Editing a minibinder against pyruvate synthase

Target, pyruvate synthase: MASLQEIRWHGRGGQGAWTASELLAKAAIQEGKYIQSFPEFGPERMGAPMRAFTRISDEPINLHCSIYTPDIVGVLDPTLLKTVSVADGLAEDGILVINTRETPVKLRKQINLDGRKLWTVPATDIAAKILGRPITSTAMLGAVARASGIIDLKSLEKAVRKRFSVKLAEKNIAVIREAYKEAKSE

Starting minibinder: MSEEFKRFLELMEKALVLFKISKENEDDSLLDYAVYYIWLFLKYLERNGISFEDASEKVVKDLSKKFGGEYEEAIDEFMEFLEELARNMQ

The predicted pose of the binder on its target:
């Protein structure tokens, strides 16, 4: 069993890709893990494609570079699929989780994944319905938890309760649980 | 202190305000903007071989001077956040 798990998040600045990364890392701390969470922006302004990285390990982490060979990739903005090679370096048995209304079957026809796992979740719809805002970071976390098992829902819920007021935490927990249920694989 | 470094101190002033407001309003989009300014600063330090320890000392001094004691707690929280990001990116 690999001690180190590497997650790469793709989004645009302001969409919460780093927030998704940071919440996952905080949840992993609840499980006694060592973590890293950090962003990477391009030379353009906010709103351009950006990445965030999460490392989770049973051992102290001495890596200090971007994640080039992720085990899991989360895509918060499906418009990036046209312009960014989001699956670059994804492990042979790796998992791609994408925010979209499309089914995995239809989406795989558009992306060459070579048999790697594909999950979809309508994270924007879930967030809009429950939060009243299209902020998808917690929905994406619910889907990643379902697809990969990298983190327990209880750990995510604890991290959310530490992050938000009681009412907003309850809504975000509902988002996580709904996304966990609605995430689809092939 | 170079003119370019002074400009990055101004970005850290903006980042502090965005950080504080994002926590008060529970608005993660504002936090993303704060994180973007911090990332620019940390990349500037890396590119120019500037010690994070030396730079962070100057950041604390600048923020304390501009915002005063009413922001003391916010500055402490912000500097912890900045240090954590720097460690993860180093």

All structures and changes in binding described here are computed predictions, not measurements.

Trial 1. As far as binding the target goes, F81W is predicted to be neutral. The edit enlarges an aromatic side chain in binder helix 4. Neither version can be placed reliably on the target, so there are no contacts to compare. The starting design remains the parent sequence, meaning the best design so far, on which each new edit is made.

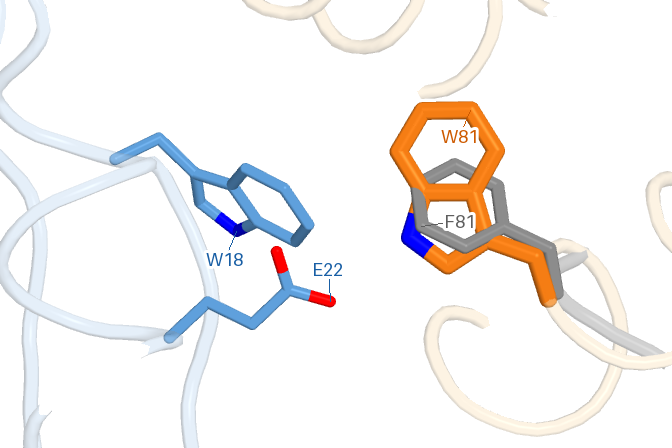
F81W near target Trp18 and Glu22, with the old side chain in gray, the new one in orange and the target's residues in blue. Only one of the repeated predictions is pictured each time, with dashes for its possible hydrogen bonds; only those that persist from model to model count as bonds in the text.

Trial 2. With L85I, the binder is expected to bind about as strongly as the parent sequence. Isoleucine keeps this helix 4 position hydrophobic while moving the side chain's branch closer to the backbone. The binding geometry stays uncertain, and Leu85 is retained.

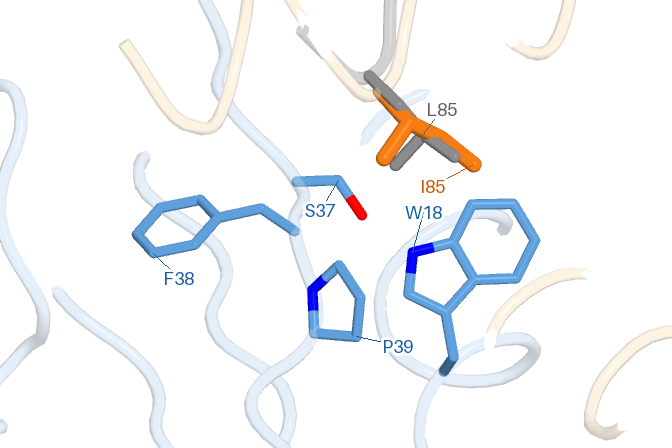
L85I, shown with target Trp18, Ser37, Phe38 and Pro39.

Trial 3. The D32N variant looks like a worse binder than the parent sequence in the prediction. Asparagine has nearly the shape of aspartate but no charge, which suggests that the carboxylate is useful at this position in binder helix 2. Without a dependable pose for either design, no particular contact can be blamed. Asp32 stays.

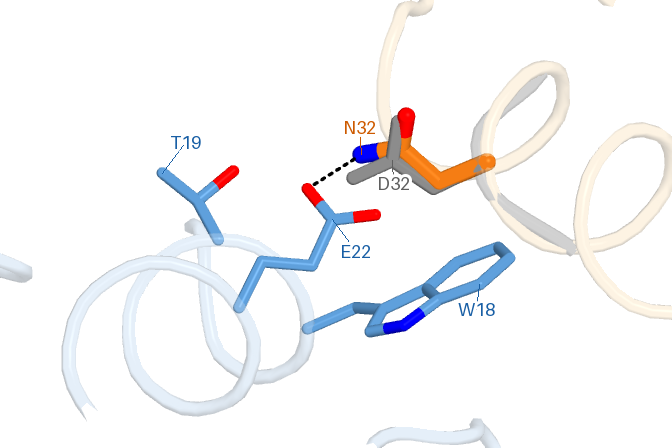
D32N beside target Trp18, Thr19 and Glu22, with the old binder laid onto the new pose.

Trial 4. Predicted binding after N88Y is weaker. A small polar amide near the end of binder helix 4 becomes a bulky aromatic ring. The ring may be harder to accommodate, but the placement of both designs is too uncertain to tell, and the edit is dropped.

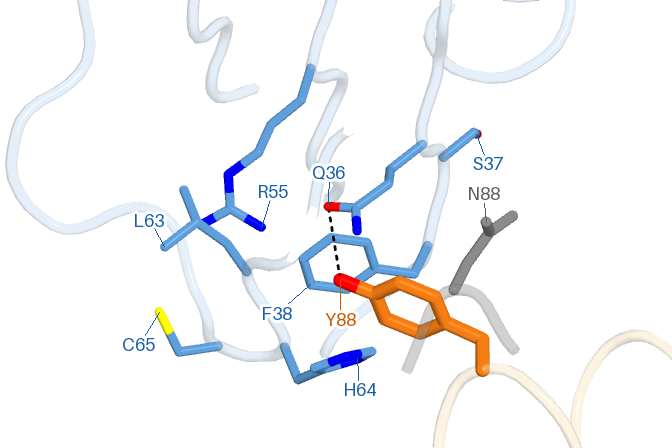
N88Y with nearby target residues, including Gln36, Ser37, Phe38 and His64.

Trial 5. For binding to the target, Y36L is computed to be neutral. Position 36 in binder helix 2 gives up its ring and hydroxyl for an aliphatic side chain. There is still no trustworthy pose from which to read contacts, and the parent sequence is unchanged.

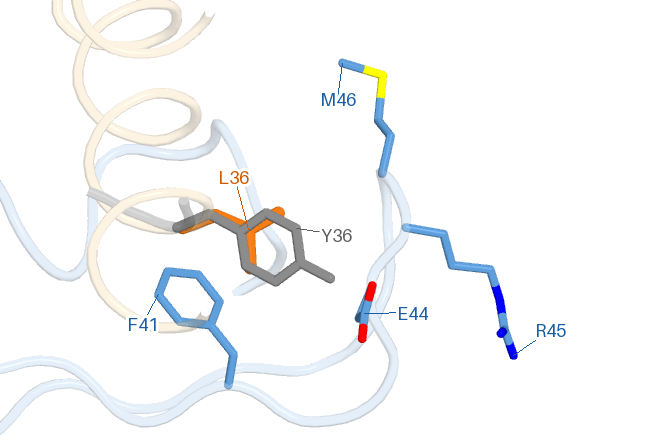
Y36L alongside target Phe41, Glu44, Arg45 and Met46.

Trial 6. With F81Q, the binder is predicted to bind more strongly than the parent sequence. The complex now has a credible arrangement, in which Gln81 of binder helix 4 rests against target Trp18. Since phenylalanine and tryptophan both left the pose unresolved, a slimmer, more polar side chain may fit better beside the target's indole ring. F81Q is carried forward.

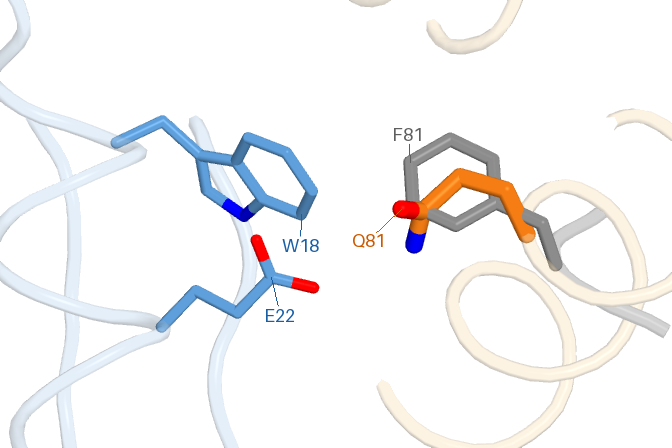
F81Q next to target Trp18 and Glu22.

Trial 7. The modelled D28E variant looks like neither a better nor a worse binder than the parent sequence. In binder helix 2, Asp28 touches target Thr19 and forms a salt bridge with target Arg163. The longer glutamate keeps the Thr19 contact and exchanges the salt bridge for contact with target Ile135 and a hydrogen bond to target Ser137. Elsewhere, binder Lys23 no longer sits near the like-charged Arg163, but binder Leu31 and Gln81 lose contact with target Trp18. These gains and losses plausibly cancel, and the parent sequence keeps Asp28.

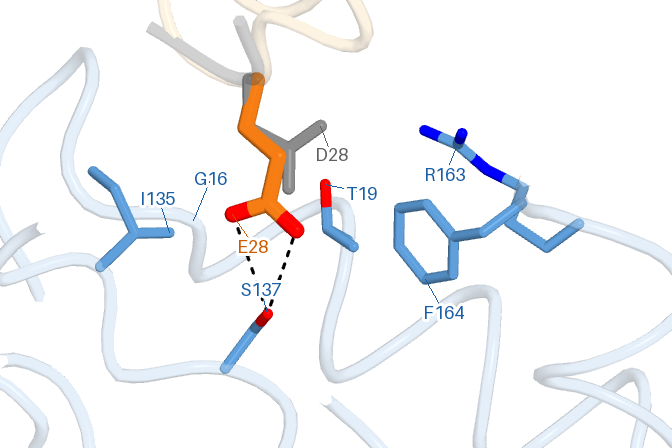
D28E among target residues including Thr19, Ile135, Ser137 and Arg163.

Trial 8. Computed binding after Y36M is stronger. Binder Tyr36 lies against target Phe41 and Met46 and hydrogen bonds to the backbone of target Glu44. Methionine gives up that bond while keeping both nonpolar contacts, and binder Leu40 comes into contact with Glu44. A flexible side chain may let helix 2 settle more snugly against this target loop. Leucine was neutral here, but it was tried before the pose was resolved, so the two are not directly comparable. Y36M joins the parent sequence.

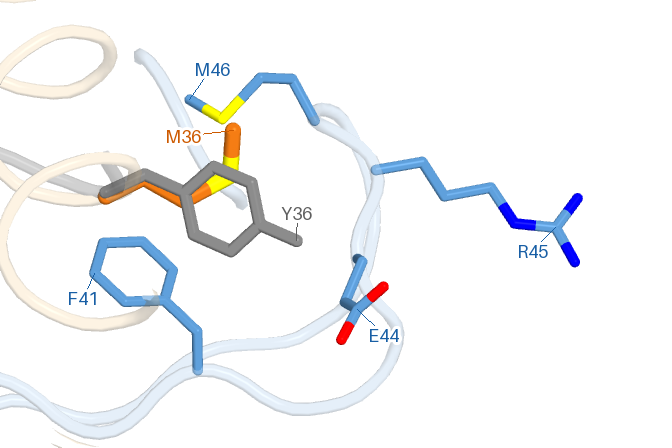
Y36M with target Phe41, Glu44, Arg45 and Met46.

Trial 9. As far as predicted binding goes, W39Y is neutral. Trp39 in binder helix 2 covers target Pro39, Glu40 and Phe41 and hydrogen bonds to the Pro39 backbone. Tyrosine covers the same stretch and bonds to the Phe41 backbone instead, so either aromatic hydrogen bond donor seems able to do the job. New contacts from binder Leu85 to target Phe38 and from binder Asn88 to target Gln36 bring no net benefit, and Trp39 stays.

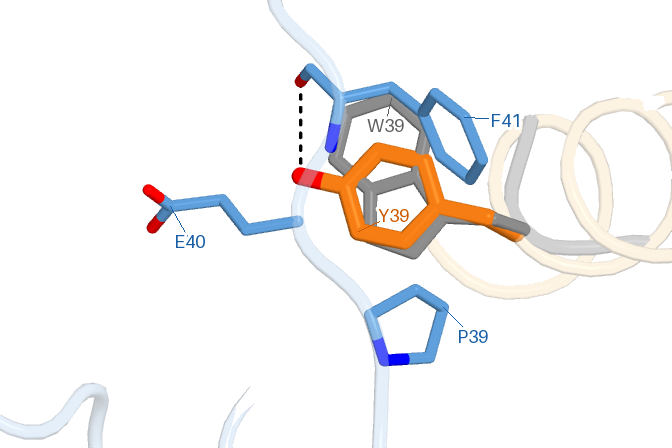
W39Y beside target Pro39, Glu40 and Phe41.

Trial 10. With L31K, the binder is expected to bind more weakly than the parent sequence. Leu31 in binder helix 2 leans on target Trp18, and with lysine there the complex no longer has a well-defined pose. The likely reason is that a charged side chain is a poor substitute for leucine against this largely nonpolar ring. Leu31 is kept.

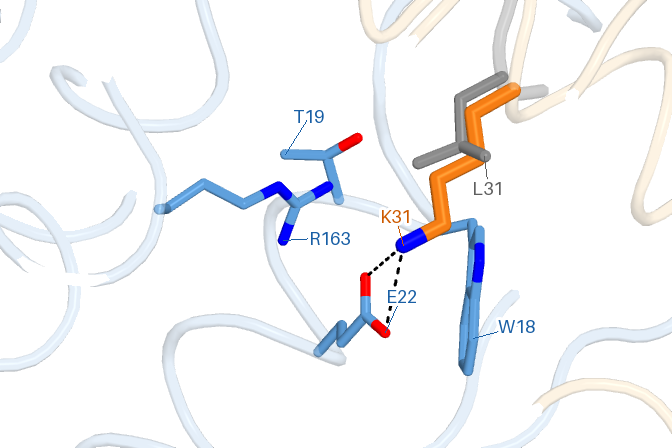
L31K, shown with target Trp18, Thr19, Glu22 and Arg163.

Trial 11. The L85V variant is modelled as a worse binder than the parent sequence. Binder Leu85 meets the same target Trp18 from helix 4, and with valine the binder's placement becomes uncertain. Valine has a shorter reach and is less favorable in a helix, either of which could contribute. The edit is discarded.

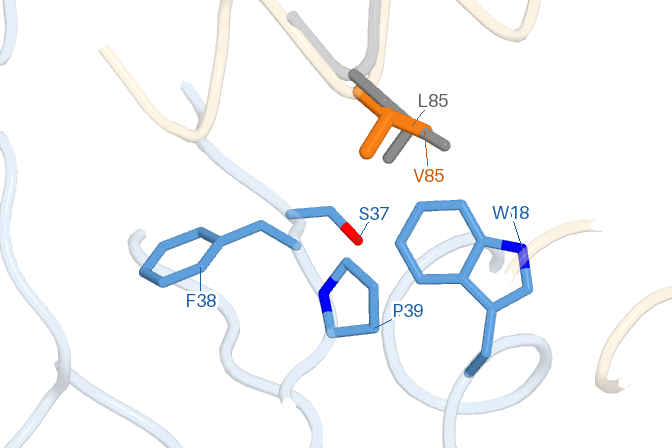
L85V near target Trp18, Ser37, Phe38 and Pro39.

Trial 12. Binding after S29G is predicted to be stronger. Ser29, near the start of binder helix 2, sits against target Gly14, whereas glycine only grazes target Gly14 and Ile135. Hydrogen bonds appear nearby, one involving backbone between binder Glu26 and target Arg133 and another between binder Asp28 and target Thr19. Glycine usually costs some helix stability, but removing the side chain may make room beside the target's glycine-rich loop and let neighboring residues engage. S29G is carried forward.

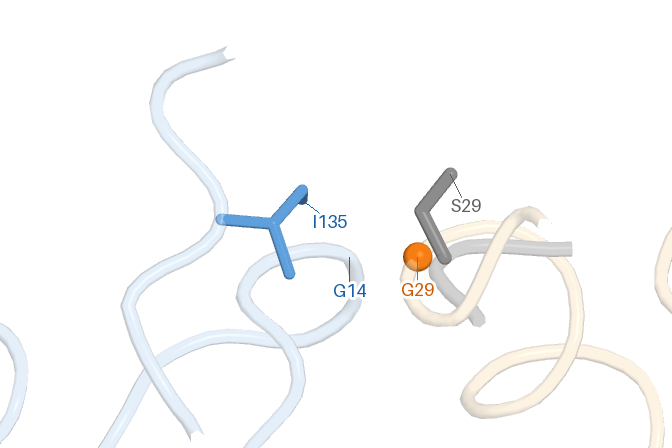
S29G alongside target Gly14 and Ile135.

Trial 13. For binding to the target, Y33N is computed to be detrimental. Tyr33 in binder helix 2 spans target Gly13, Gly14 and Met46 and hydrogen bonds to the Gly13 backbone. Asparagine retains only the Met46 contact. Binder Asp32 also shifts its hydrogen bonds from the backbone of target Gly14 and Gln15 to that of Ala17 and Thr19. Binder Leu31 gains contact with target Thr19, while binder Asp28 loses its bond to it. The tyrosine thus seems to help hold the helix in register, and it stays.

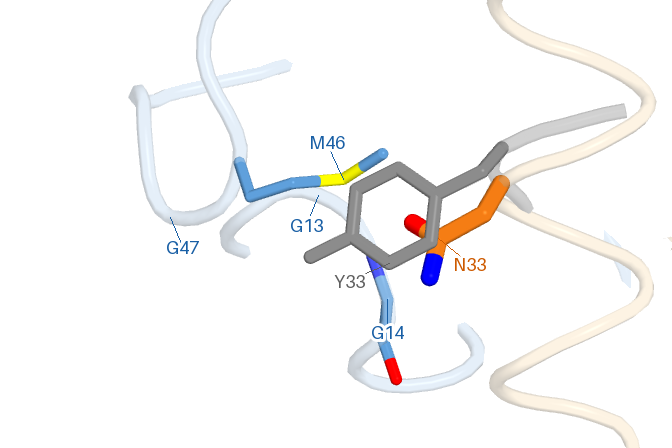
Y33N with target Gly13, Gly14, Met46 and Gly47.

Trial 14. With D28E, now made on a background that includes S29G+Y36M, the binder is predicted to bind far more strongly than the parent sequence. Binder Asp28 touches target Thr19 and Phe164, with a hydrogen bond to Thr19 and a salt bridge to target Arg163. Glutamate gives up those polar links, still touches Thr19 and Phe164, and adds contact with target Ile135 and a hydrogen bond to target Ser137. Along the helix, binder Asp32 now meets target Gly13, binder Tyr33 bonds to the backbone of target Gly47, and binder Tyr37 reaches target Glu44. Unlike in trial 7, no contacts with target Trp18 are lost. The intervening edits probably let the longer side chain fit, although their separate roles are untested. D28E enters the parent sequence.

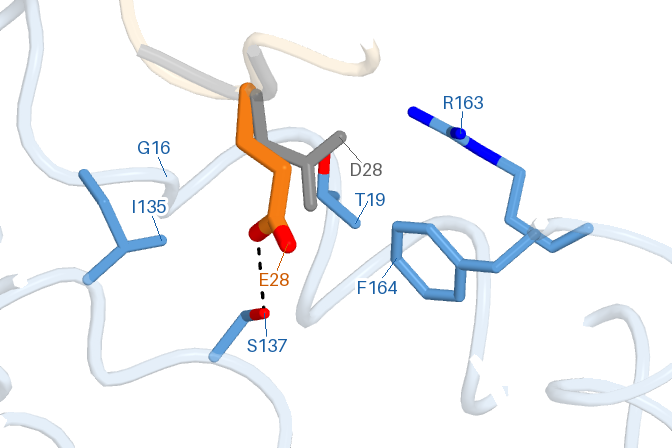
D28E with surrounding target residues, including Thr19, Ile135, Ser137, Arg163 and Phe164.

Trial 15. In the prediction, the Q81I variant looks like a worse binder than the parent sequence. Binder Gln81 by now only brushes target Trp18 and Glu22, and isoleucine makes no consistent contact with the target. Binder Leu85 gains contact with target Pro39, while binder Asp32 loses contact with target Gly13. Together with the aromatic residues tried earlier, this suggests that a flexible polar side chain suits this edge of the interface better than a hydrophobic one. Gln81 is retained.

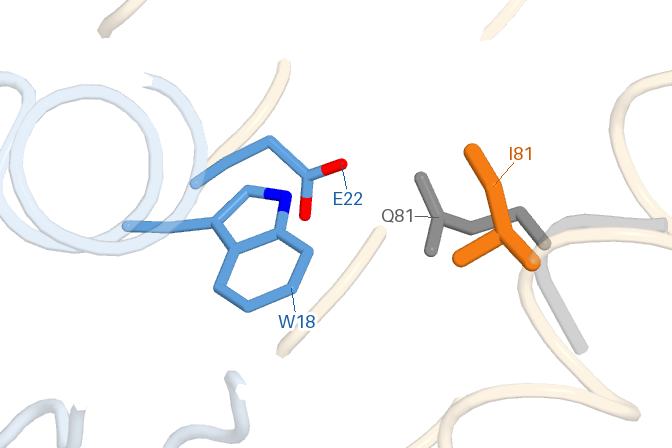
Q81I next to target Trp18 and Glu22.

Trial 16. Modelled binding after L85A is far weaker. In the parent sequence, binder Leu85 nestles against the rings of target Trp18 and Phe38, and alanine holds on to neither. Binder Asn88 also loses Phe38. In binder helix 2, Asp32 loses contact with target Gly13 and Tyr33 loses its bond to target Gly47. Such widespread losses suggest that Leu85 is a hydrophobic anchor that helps seat both helices. The edit is rejected.

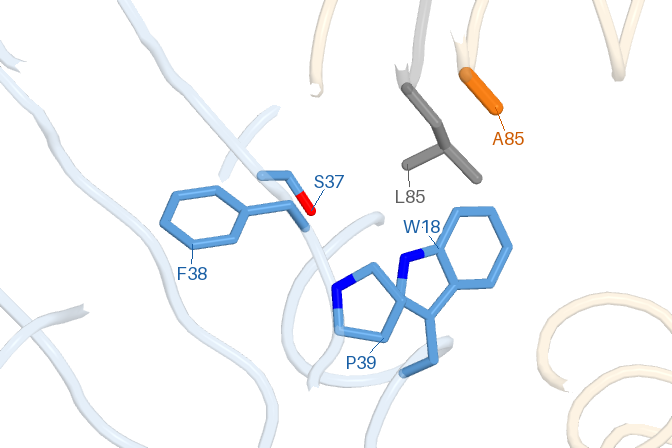
L85A beside target Trp18, Ser37, Phe38 and Pro39.

Trial 17. As far as binding the target goes, L85M is expected to be detrimental. Binder Met85 touches target Pro39 in place of the Trp18 and Phe38 rings that leucine contacts. Being hydrophobic and long enough is apparently not sufficient, and leucine's branched tip may simply match the aromatic surface better. Leu85 stays.

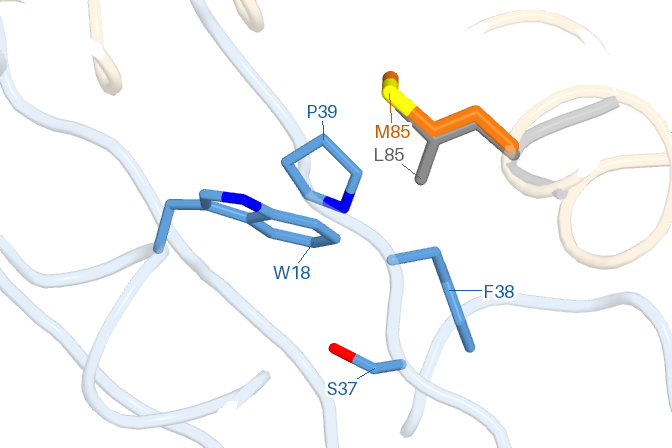
L85M alongside target Trp18, Ser37, Phe38 and Pro39.

Trial 18. With Y33R, the binder is predicted to bind far more weakly than the parent sequence. Arginine keeps contact with target Met46 but loses the tyrosine's packing against target Gly13 and Gly14 and its hydrogen bonds to the Gly13 and Gly47 backbone. Binder Glu28 also comes away from target Phe164, and binder Asp32 stops packing against target Gly13 and Gly16. Both a short amide and a long cation fall short here, which points to a need for tyrosine's flat ring and well-placed hydroxyl. The edit is dropped.

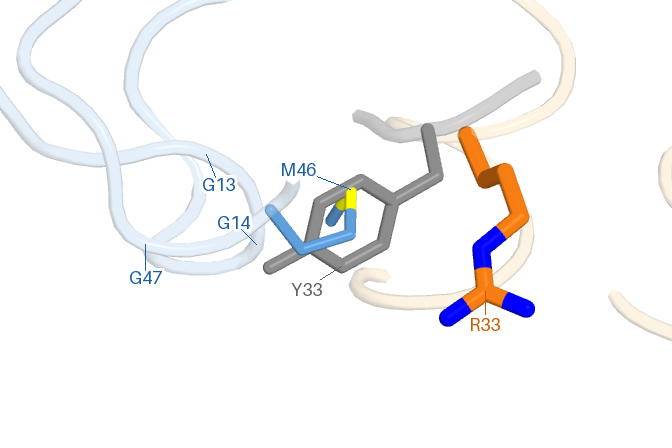
Y33R, shown with target Gly13, Gly14, Met46 and Gly47.

The best design overall is the one from trial 14, which carries D28E+S29G+Y36M+F81Q. It has a well-defined modelled interface and is predicted to bind far more strongly than the starting design.

Final minibinder: MSEEFKRFLELMEKALVLFKISKENEDEGLLDYAVMYIWLFLKYLERNGISFEDASEKVVKDLSKKFGGEYEEAIDEFMEQLEELARNMQ

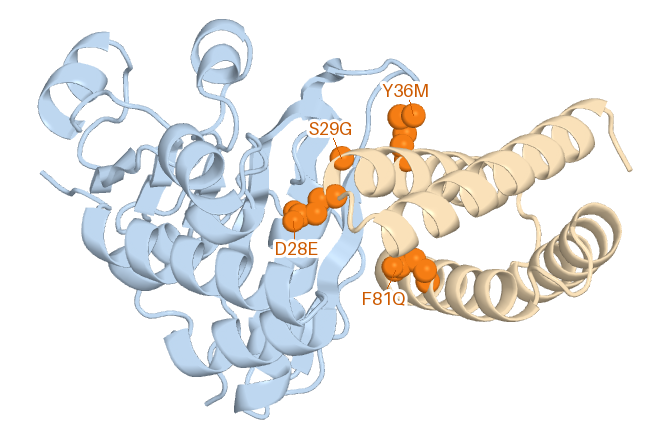
The whole final complex, with the target in pale blue, the binder in pale orange and the side chains that differ from the start as orange spheres.

The predictions favor a binder whose helix 2 fits closely against the target's glycine-rich loop and satisfies its backbone. Binder Asp32 hydrogen bonds to the backbone of target Gly14, Gln15, Gly16 and Trp18, while binder Tyr33 bridges target Gly13 and Gly47. Glycine is favored at binder position 29, and flexible methionine at 36, against target Phe41. With both in place, position 28 does much better with glutamate, which reaches target Ile135 and Ser137. Binder position 39 accepts tryptophan or tyrosine along target Pro39 to Phe41.

On the target's aromatic patch, the predictions favor binder Leu31 against Trp18 and binder Leu85 against both Trp18 and Phe38, with polar Gln81 and Asn88 on either side of Leu85. They argue against removing the charge of binder Asp32, putting lysine at 31, replacing Tyr33 with asparagine or arginine, shortening Leu85 or exchanging it for methionine, and placing a bulky hydrophobic residue at 81 or tyrosine at 88.